# Fitting a nanobody to a helical surface of a Lawsonella protein

How does a binder grip a surface where small, greasy side chains lie among polar and charged ones? It must cover the nonpolar patches closely while leaving buried polar groups a partner. That is the problem posed by a helical site on the DUF4439 domain-containing protein from Lawsonella.

Target sequence: MVAGCTQGRQNTVDPLYQLLASAQSDVAAASSLRSSSAHVNDVITVRKAHIAALQAEISRQEKLWEKPATPSSSAPHTVGSLKKLRRHLTDASQEALTVVASSAGYRAGLAGSIAASCNALAKVVLS

Starting nanobody: EVQLVESGGGLVQAGGSLRLFCAASGFTLSSSWTAWLRQAPGKRREWVALILPNGETFYADSVKDRFTISRDNAKNTVSLQMNSLKPEDTAIYFCARDEGDDSVLWGQGTQVTVSS

Co-folded model of the target and the binder:
């Protein structure tokens, strides 16, 4: 009872969890596509870096505020083709831009870097 | 009018070095990502190096530790330093950047030929 009653609590899900789920889905999908293109490994490398940065920032925020357990809605289903992976990366870029618009400081910078990276992966690396 | 113009290509012996330049006019390169790609005869165009607005850089595994992308904001140029060149690096090298509106702006390319 005591630990769960935090005033000013936070019934909203940290928007970085959506970006984290998206990055994890991309790693899973890209791992299943390794034989399709050498550049799929570049997607895995970049999105794993995003996972690490997102987990670190989410953990930092949760230590500052005791939050309810974040619902772990299932990650989007893994994609089955390079075309679907490119689309998922394009969508991930747009989602990150939405987070930029609602964030400030380091969190906005992190989301902006993720948006640019996903856009480049979709338009350049997997083109 | 916006343009990207590549330069610095040429013939070089294996093991040598070459520096490519991509000059932008009509817009500021640091406002989004810029990339180098290359296309060898008979092959698909492949990504080589990428630089983000915040200066983060990424490389294809085949060129990592041999190539370095950098940006000079005062000159509005991006460059690609290519060291320890190999015959398989022979290609037309293009710079490309996000133009917004879901489009990519490409330069016309510069030829790099690495002889053994």
């Amino acid at each position: 009872m005591v630990a769960g009653c935090t005033q000013g609590r936070q019934n909203t899900v940290d928007p970085l969890y959506q970006l984290l789920a998206s990055a994890q889905s991309d790693v899973a999908a890209a791992s299943s596509l390794r034989s399709s293109s050498a550049h799929v490994n570049d997607v895995i490398t970049v999105r794993k870096a995003h996972i690490a940065a997102l987990q670190a920032e989410i953990s930092r925020q949760e230590k500052l505020w005791e939050k309810p357990a974040t619902p772990s809605s299932s990650a989007p289903h893994t994609v089955g083709s390079l075309k679907k992976l490119r689309r998922h990366l394009t969508d991930a870029s747009q989602e990150a831009l939405t987070v930029v618009a609602s964030s400030a400081g380091y969190r906005a910078g992190l989301a902006g870097s993720i948006a640019a990276s996903c856009n480049a992966l979709a338009k350049v690396v997997l083109s | 009018e916006v343009q990207l113009v590549e330069s610095g290509g040429g013939l070089v012996q294996a093991g040598g070095s070459l520096r490519l330049f991509c000059a932008a006019s009509g817009f500021t390169l640091s406002s989004s990502w810029t990339a180098w790609l290359r296309q060898a005869p008979g092959k698909r165009r492949e990504w080589v190096a990428l630089i983000l607005p915040n200066g983060e850089t990424f490389y294809a595994d085949s060129v990592k530790d041999r190539f370095t992308i950098s940006r000079d904001n005062a000159k509005n140029t991006v460059s690609l330093q290519m060291n320890s060149l190999k015959p398989e690096d022979t290609a037309i090298y293009f710079c490309a950047r996000d133009e917004g509106d879901d489009s990519v702006l490409w330069g016309q390319g510069t030829q790099v030929t690495v002889s053994s």

Every structure here is computed, and every effect reflects how favorable a predicted interface looks, with nothing measured. Numbering is sequential along each chain and follows no antibody scheme. Changed residues belong to the binder, and the residues they touch belong to the target. The starting design is the first running best.

## Step 1: L50A + F58Y

Leu50 and Phe58 lie in CDR2, and their contacts are unknown because the starting design cannot be placed reliably. With these changes, affinity will probably decrease. The variant's placement is also uncertain, so contacts offer no explanation.

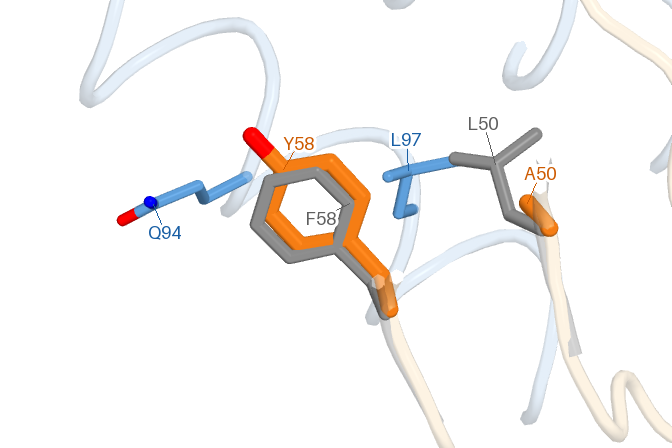
L50A + F58Y near target Gln94 and Leu97, with the old binder laid onto the new pose, old side chains gray, new ones orange and target residues blue. The close-ups each come from a single predicted structure, whose polar contacts are dashed; the discussion ignores those that don't recur across predictions.

## Step 2: W33L + A35V

In CDR1, Trp33 shrinks and Ala35 grows, neither having known partners. Owing to this pair, the modelled complex weakens. Again no dependable binding mode emerges to explain why.

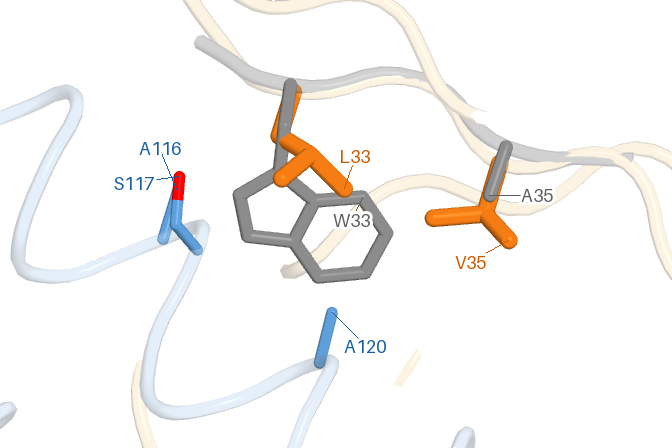
W33L + A35V near target Ala116, Ser117 and Ala120, with the old binder laid onto the new pose.

## Step 3: F58L + S103G

Phe58 and CDR3's Ser103 likewise have no established contacts. After these changes, the binder shows a predicted gain in affinity, and both are kept. A defined pose appears: Leu58 rests against target Val46, and the Gly103 backbone hydrogen-bonds to target Lys123. Leucine may fit the nonpolar patch better, while glycine may let the loop turn toward the lysine.

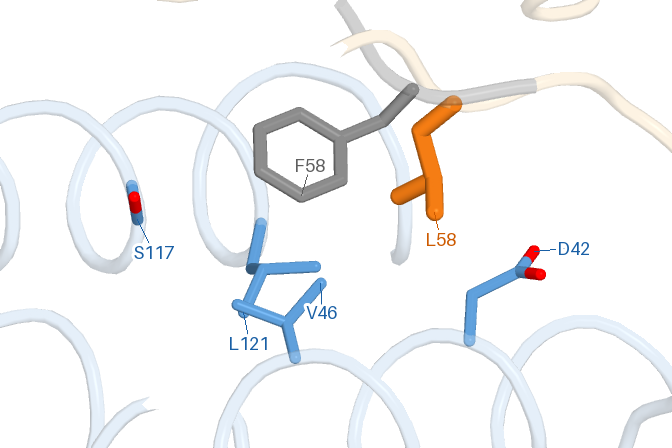
F58L with target Asp42, Val46, Ser117 and Leu121.

## Step 4: G55V + D101G

Gly55 in CDR2 has no consistent partner, while Asp101 in CDR3 hydrogen-bonds to target Lys123 through its backbone. The pair boosts predicted affinity and is carried forward. Gly101 retains that bond, which needs no side chain, and Val55 finds no regular partner. The contacts leave the gain unexplained.

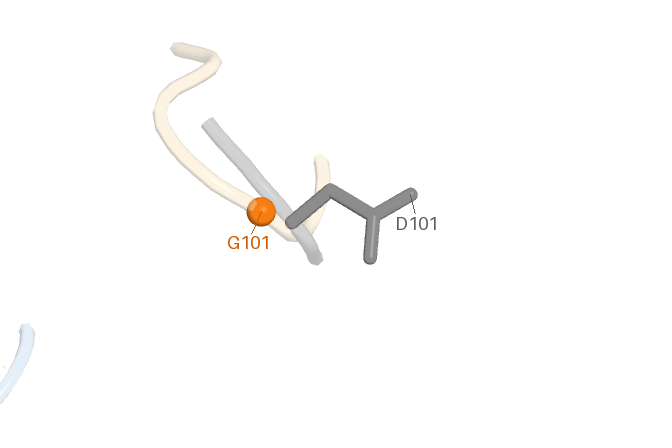
D101G, with no target residue close enough to draw.

## Step 5: W33F + D102N

Trp33 covers target Ala116, Asn119, Ala120, Lys123 and Val124 and hydrogen-bonds to Asn119, while Asp102 only grazes Lys123. With these changes, affinity will probably fall sharply. The pose becomes uncertain. Phenylalanine lacks tryptophan's breadth and its NH donor, and asparagine removes a negative charge near the lysine, so either could contribute.

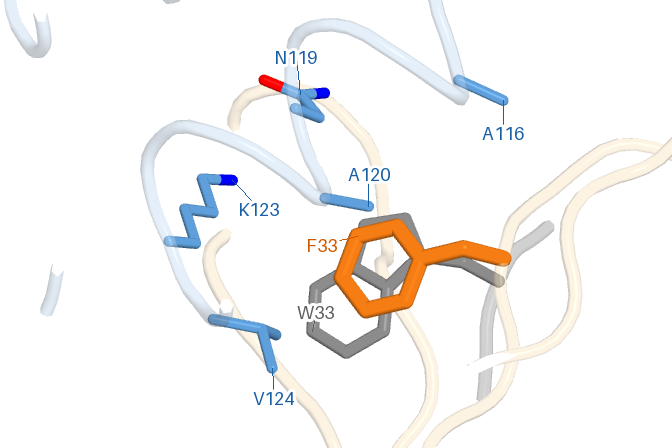
W33F with target Ala116, Asn119, Ala120, Lys123 and Val124.

## Step 6: G100P + D102N

Gly100 and Asp102 both brush target Lys123. The modelled complex stays about as strong, and the running best is unchanged. Asn102 still brushes the lysine, whereas Pro100 has no lasting contact. Binder Glu99 gains a backbone hydrogen bond to Lys123, and Leu58 loses contact with target Asp42. The charge at 102 seems dispensable here, which casts suspicion on W33F in step 5.

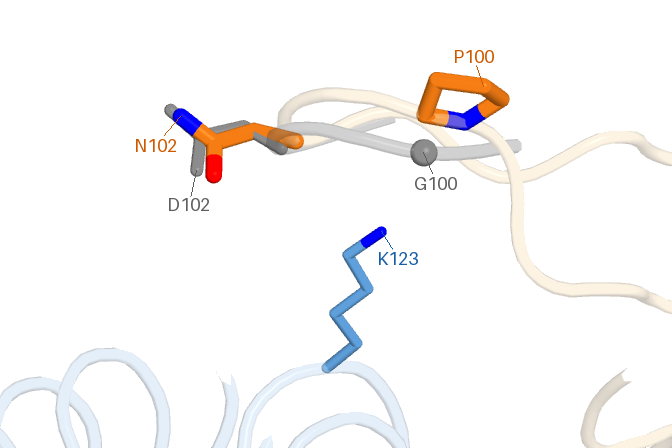
G100P + D102N with target Lys123.

## Step 7: W33M + P53K

Trp33 spans the target from Ala116 to Val124, and Pro53 in CDR2 leans on Ala116. After these changes, the binder shows a large predicted loss in affinity, with no reliable pose. Methionine may be too flexible to replace a flat ring, and lysine brings charge to a nonpolar contact.

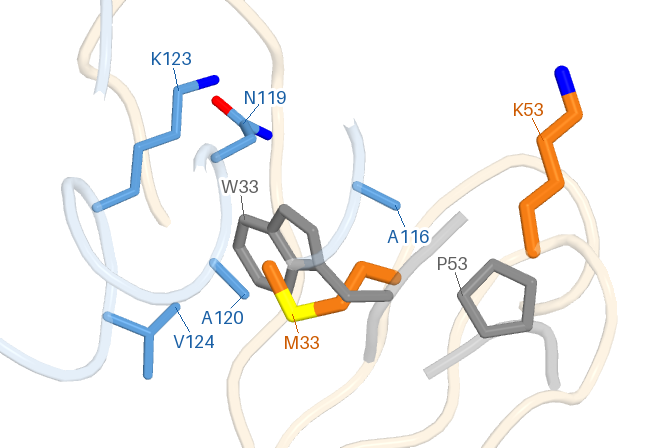
W33M + P53K with target Ala116, Asn119, Ala120, Lys123 and Val124.

## Step 8: W33F + L52I

Trp33 holds the same patch, beside Leu52 of CDR2, which touches target Ala116 and Ser117. This pair raises predicted affinity and joins the running best.

Phe33 covers Ala120, Lys123 and Val124 without the hydrogen bond, and Ile52 meets Ala116 and Ala120. Binder Ala35 and Leu50 now reach target Val124, and Val55 reaches Ser113. Lost are the Pro53–Ala116 and Leu58–Asp42 contacts and the Asn54–Ser113 hydrogen bond (binder residue first). Given step 5, phenylalanine's value seems to depend on its neighbors: with branched Ile52, the smaller ring may let the binder settle closer to Val124.

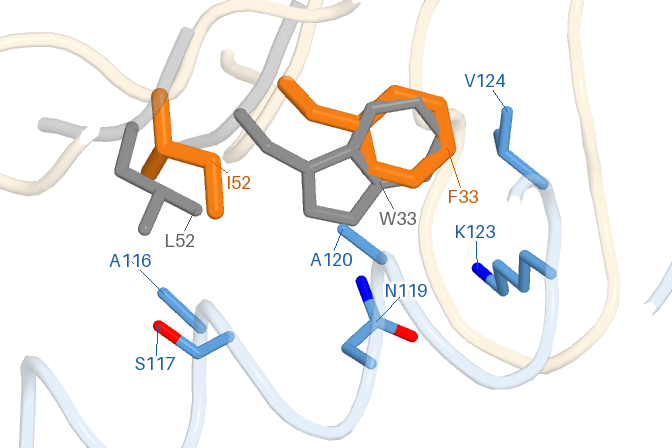
W33F + L52I with target Ala116, Ser117, Asn119, Ala120, Lys123 and Val124.

## Step 9: L50Y + Y59S

Leu50 sits against target Ala120 and Val124, while Tyr59 skims Asp42. With these changes, affinity will probably drop steeply. No trustworthy pose remains. Tyrosine may overfill the space at 50, although losing the ring at 59 could also matter.

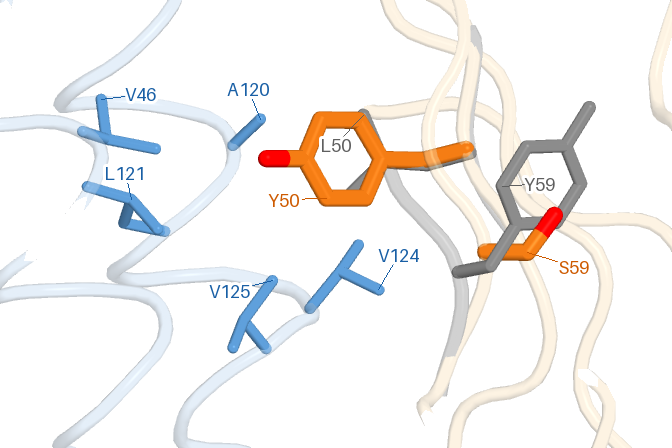
L50Y + Y59S laid onto the earlier design's pose, with target Val46, Ala120, Leu121, Val124 and Val125.

## Step 10: G100L + G101F

Gly100 grazes target Lys123, and the Gly101 backbone hydrogen-bonds to it. Owing to these changes, the modelled complex weakens greatly, and its arrangement becomes unclear. Two bulky side chains may keep CDR3 from curling around the lysine.

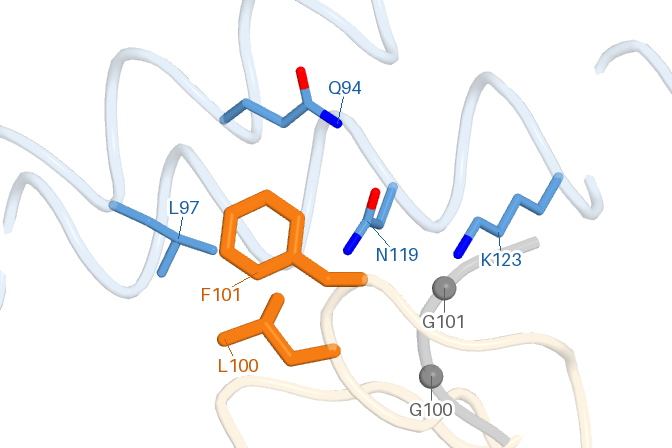
G100L + G101F with target Gln94, Leu97, Asn119 and Lys123.

## Step 11: S32Y + D98N

Ser32 in CDR1 and Asp98 in CDR3 both hydrogen-bond to target Asn119, and Asp98 forms a salt bridge with Lys123. After the changes, predicted affinity is far below that of the running best, and placement is unreliable. Neutral asparagine cannot form the salt bridge, and tyrosine may be too long for serine's hydrogen bond.

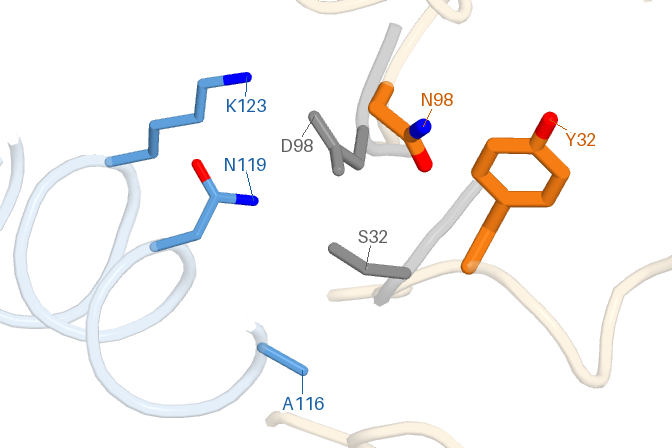
S32Y + D98N laid onto the earlier design's pose, with target Ala116, Asn119 and Lys123.

## Step 12: S32H + F33L

Ser32 bonds to target Asn119, while Phe33 covers Ala120, Lys123 and Val124. The pair severely compromises predicted affinity, leaving no credible pose. Histidine may crowd Asn119, and leucine offers less flat surface than a ring.

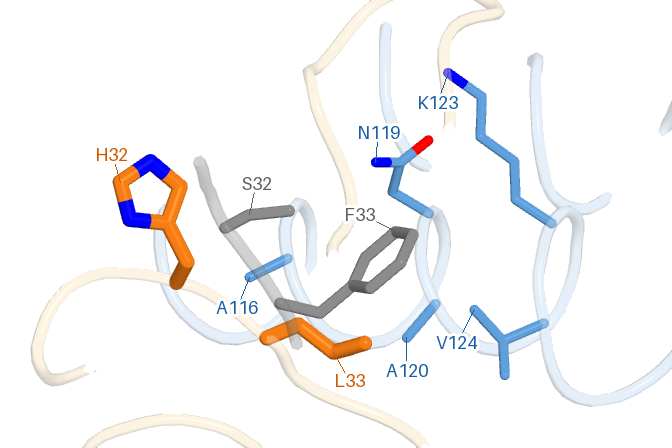
S32H + F33L with target Ala116, Asn119, Ala120, Lys123 and Val124.

## Step 13: L58I + G103Y

Leu58 touches target Val46, and the Gly103 backbone bonds to Lys123. With these changes, affinity will probably decrease greatly. The binder can no longer be placed with confidence. Branching nearer the backbone may spoil the fit at 58, or tyrosine may disfavor the loop shape that glycine allows.

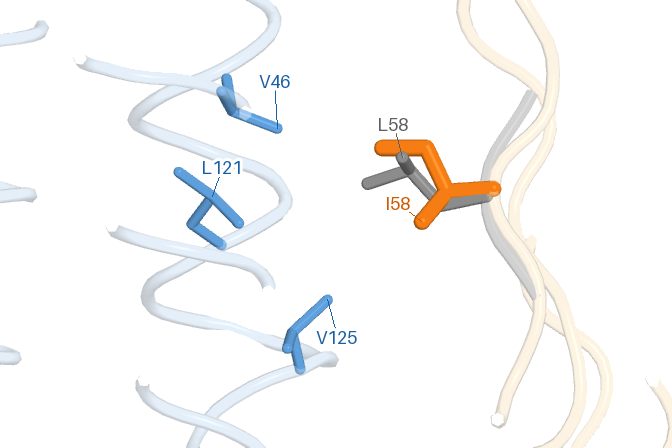
L58I laid onto the earlier design's pose, with target Val46, Leu121 and Val125.

## Step 14: F33E + I52Y

Phe33 and Ile52 share target Ala120, with the ring also reaching Lys123 and Val124 and the isoleucine reaching Ala116. Owing to the changes, the modelled complex is much weaker. The binder adopts a different pose, where Glu33 hydrogen-bonds to target Gln61 and forms a salt bridge with Arg107, and Tyr52 meets Pro15. Charge and bulk probably suit the original nonpolar patch poorly, and the new contacts do not compensate.

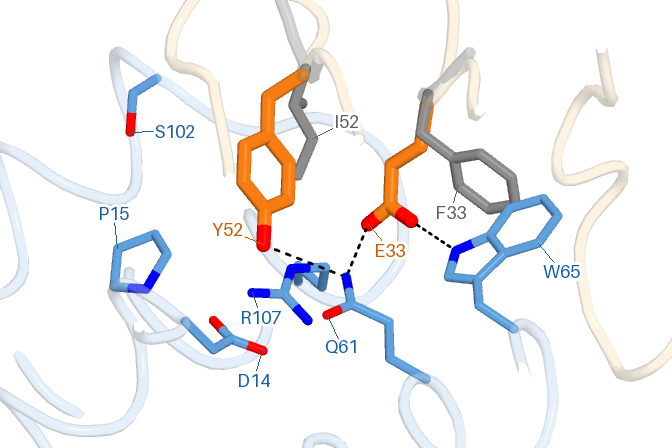
F33E + I52Y with target Pro15, Gln61 and Arg107, the old binder laid onto the new pose.

## Step 15: Y59I + G100N

Tyr59 lightly touches target Asp42, as Gly100 does Lys123. After these changes, the binder shows a predicted loss in affinity. Ile59 keeps its faint contact, Asn100 has no stable partner, and Ile52 adds target Ser117. Gly103 loses its backbone bond to Lys123, suggesting that a shift in CDR3 may be the cost.

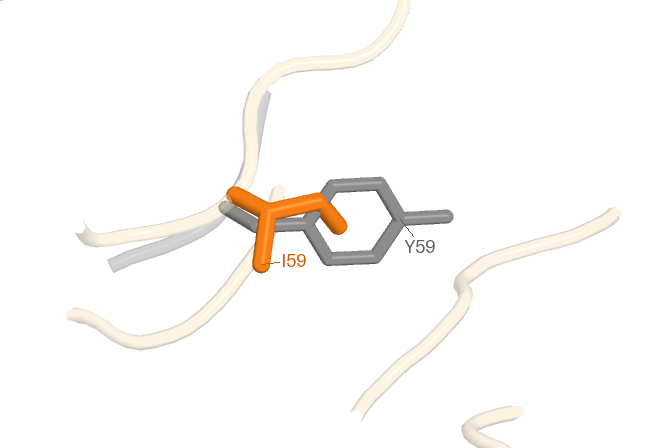
Y59I, with no target residue close enough to draw.

## Step 16: F33Y + I52L

Phe33 covers target Ala120, Lys123 and Val124, and Ile52 covers Ala116 and Ala120. The pair heavily reduces predicted affinity, and the pose is uncertain. Tyrosine's hydroxyl may be buried without a partner. Alternatively, as step 5 also suggests, Leu52 may pair poorly with a ring smaller than tryptophan's.

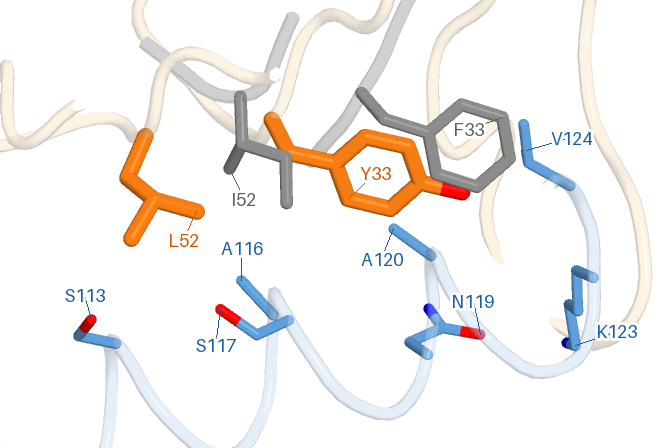
F33Y + I52L with target Ala116, Ser117, Asn119, Ala120, Lys123 and Val124.

## Step 17: L58V + G100A

Leu58 rests against target Val46, and Gly100 skims Lys123. With these changes, affinity will probably fall a long way. Val58 still touches Val46, while Ala100 has no consistent contact. Binder Leu50 loses target Val124, and Ile52 trades Ala120 for Ser117. Either change may nudge CDR2 off the nonpolar patch.

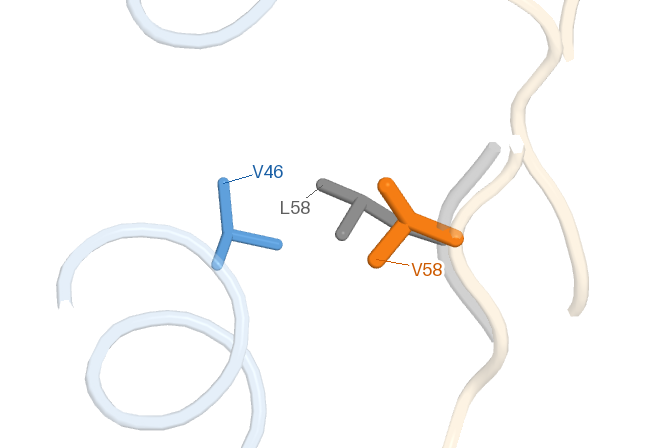
L58V with target Val46, the old binder laid onto the new pose.

## Step 18: I52V + G100Y

Ile52 bridges target Ala116 and Ala120, and Gly100 brushes Lys123. Owing to this pair, the modelled complex weakens markedly. The shorter Val52 reaches only Ala116. Tyr100 finds target Leu97 and Phe33 adds Asn119, but Gly101 and Gly103 both lose their bonds to Lys123. Thinner packing and a displaced CDR3 are both plausible causes.

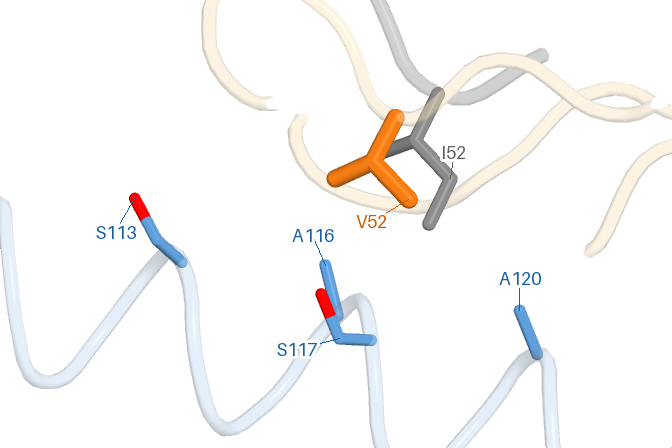
I52V with target Ser113, Ala116, Ser117 and Ala120.

## The resulting design

The best design is that of step 8, carrying W33F + L52I + G55V + F58L + D101G + S103G. It is predicted to bind far better than the start, although its interface is modelled with only moderate confidence.

Final sequence: EVQLVESGGGLVQAGGSLRLFCAASGFTLSSSFTAWLRQAPGKRREWVALIIPNVETLYADSVKDRFTISRDNAKNTVSLQMNSLKPEDTAIYFCARDEGGDGVLWGQGTQVTVSS

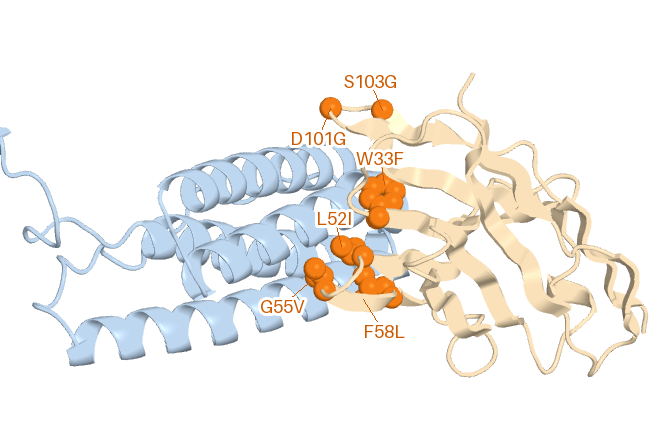
The final complex, with the target pale blue, the binder pale orange and side chains that differ from the start as orange spheres.

## What this target wants from a binder

The predictions favor close nonpolar cover for target Ala116, Ala120 and Val124. Binder Phe33 paired with Ile52 supplies it, supported by Ala35 and Leu50. Around this center, framework Trp47 covers target His39, Asp42, Val124 and Val125, Leu58 meets Val46, and Val55 meets Ser113.

For the polar residues, they favor a small hydrogen-bonding Ser32 and an acidic Asp98 at target Asn119, with Glu56 bonding to Ser117. Target Lys123 takes a salt bridge from Asp98, backbone hydrogen bonds from Gly101 and Gly103, and nonpolar contact from Val104.

The predictions argue against bulk at binder positions 32, 50, 101 and 103, charged or nonaromatic residues at 33, branching close to the backbone at 58, and loss of the charge at 98. Glycine is the safest choice at 100, where only the proline variant held level. Because every change came paired with another, these preferences remain inferences about single positions.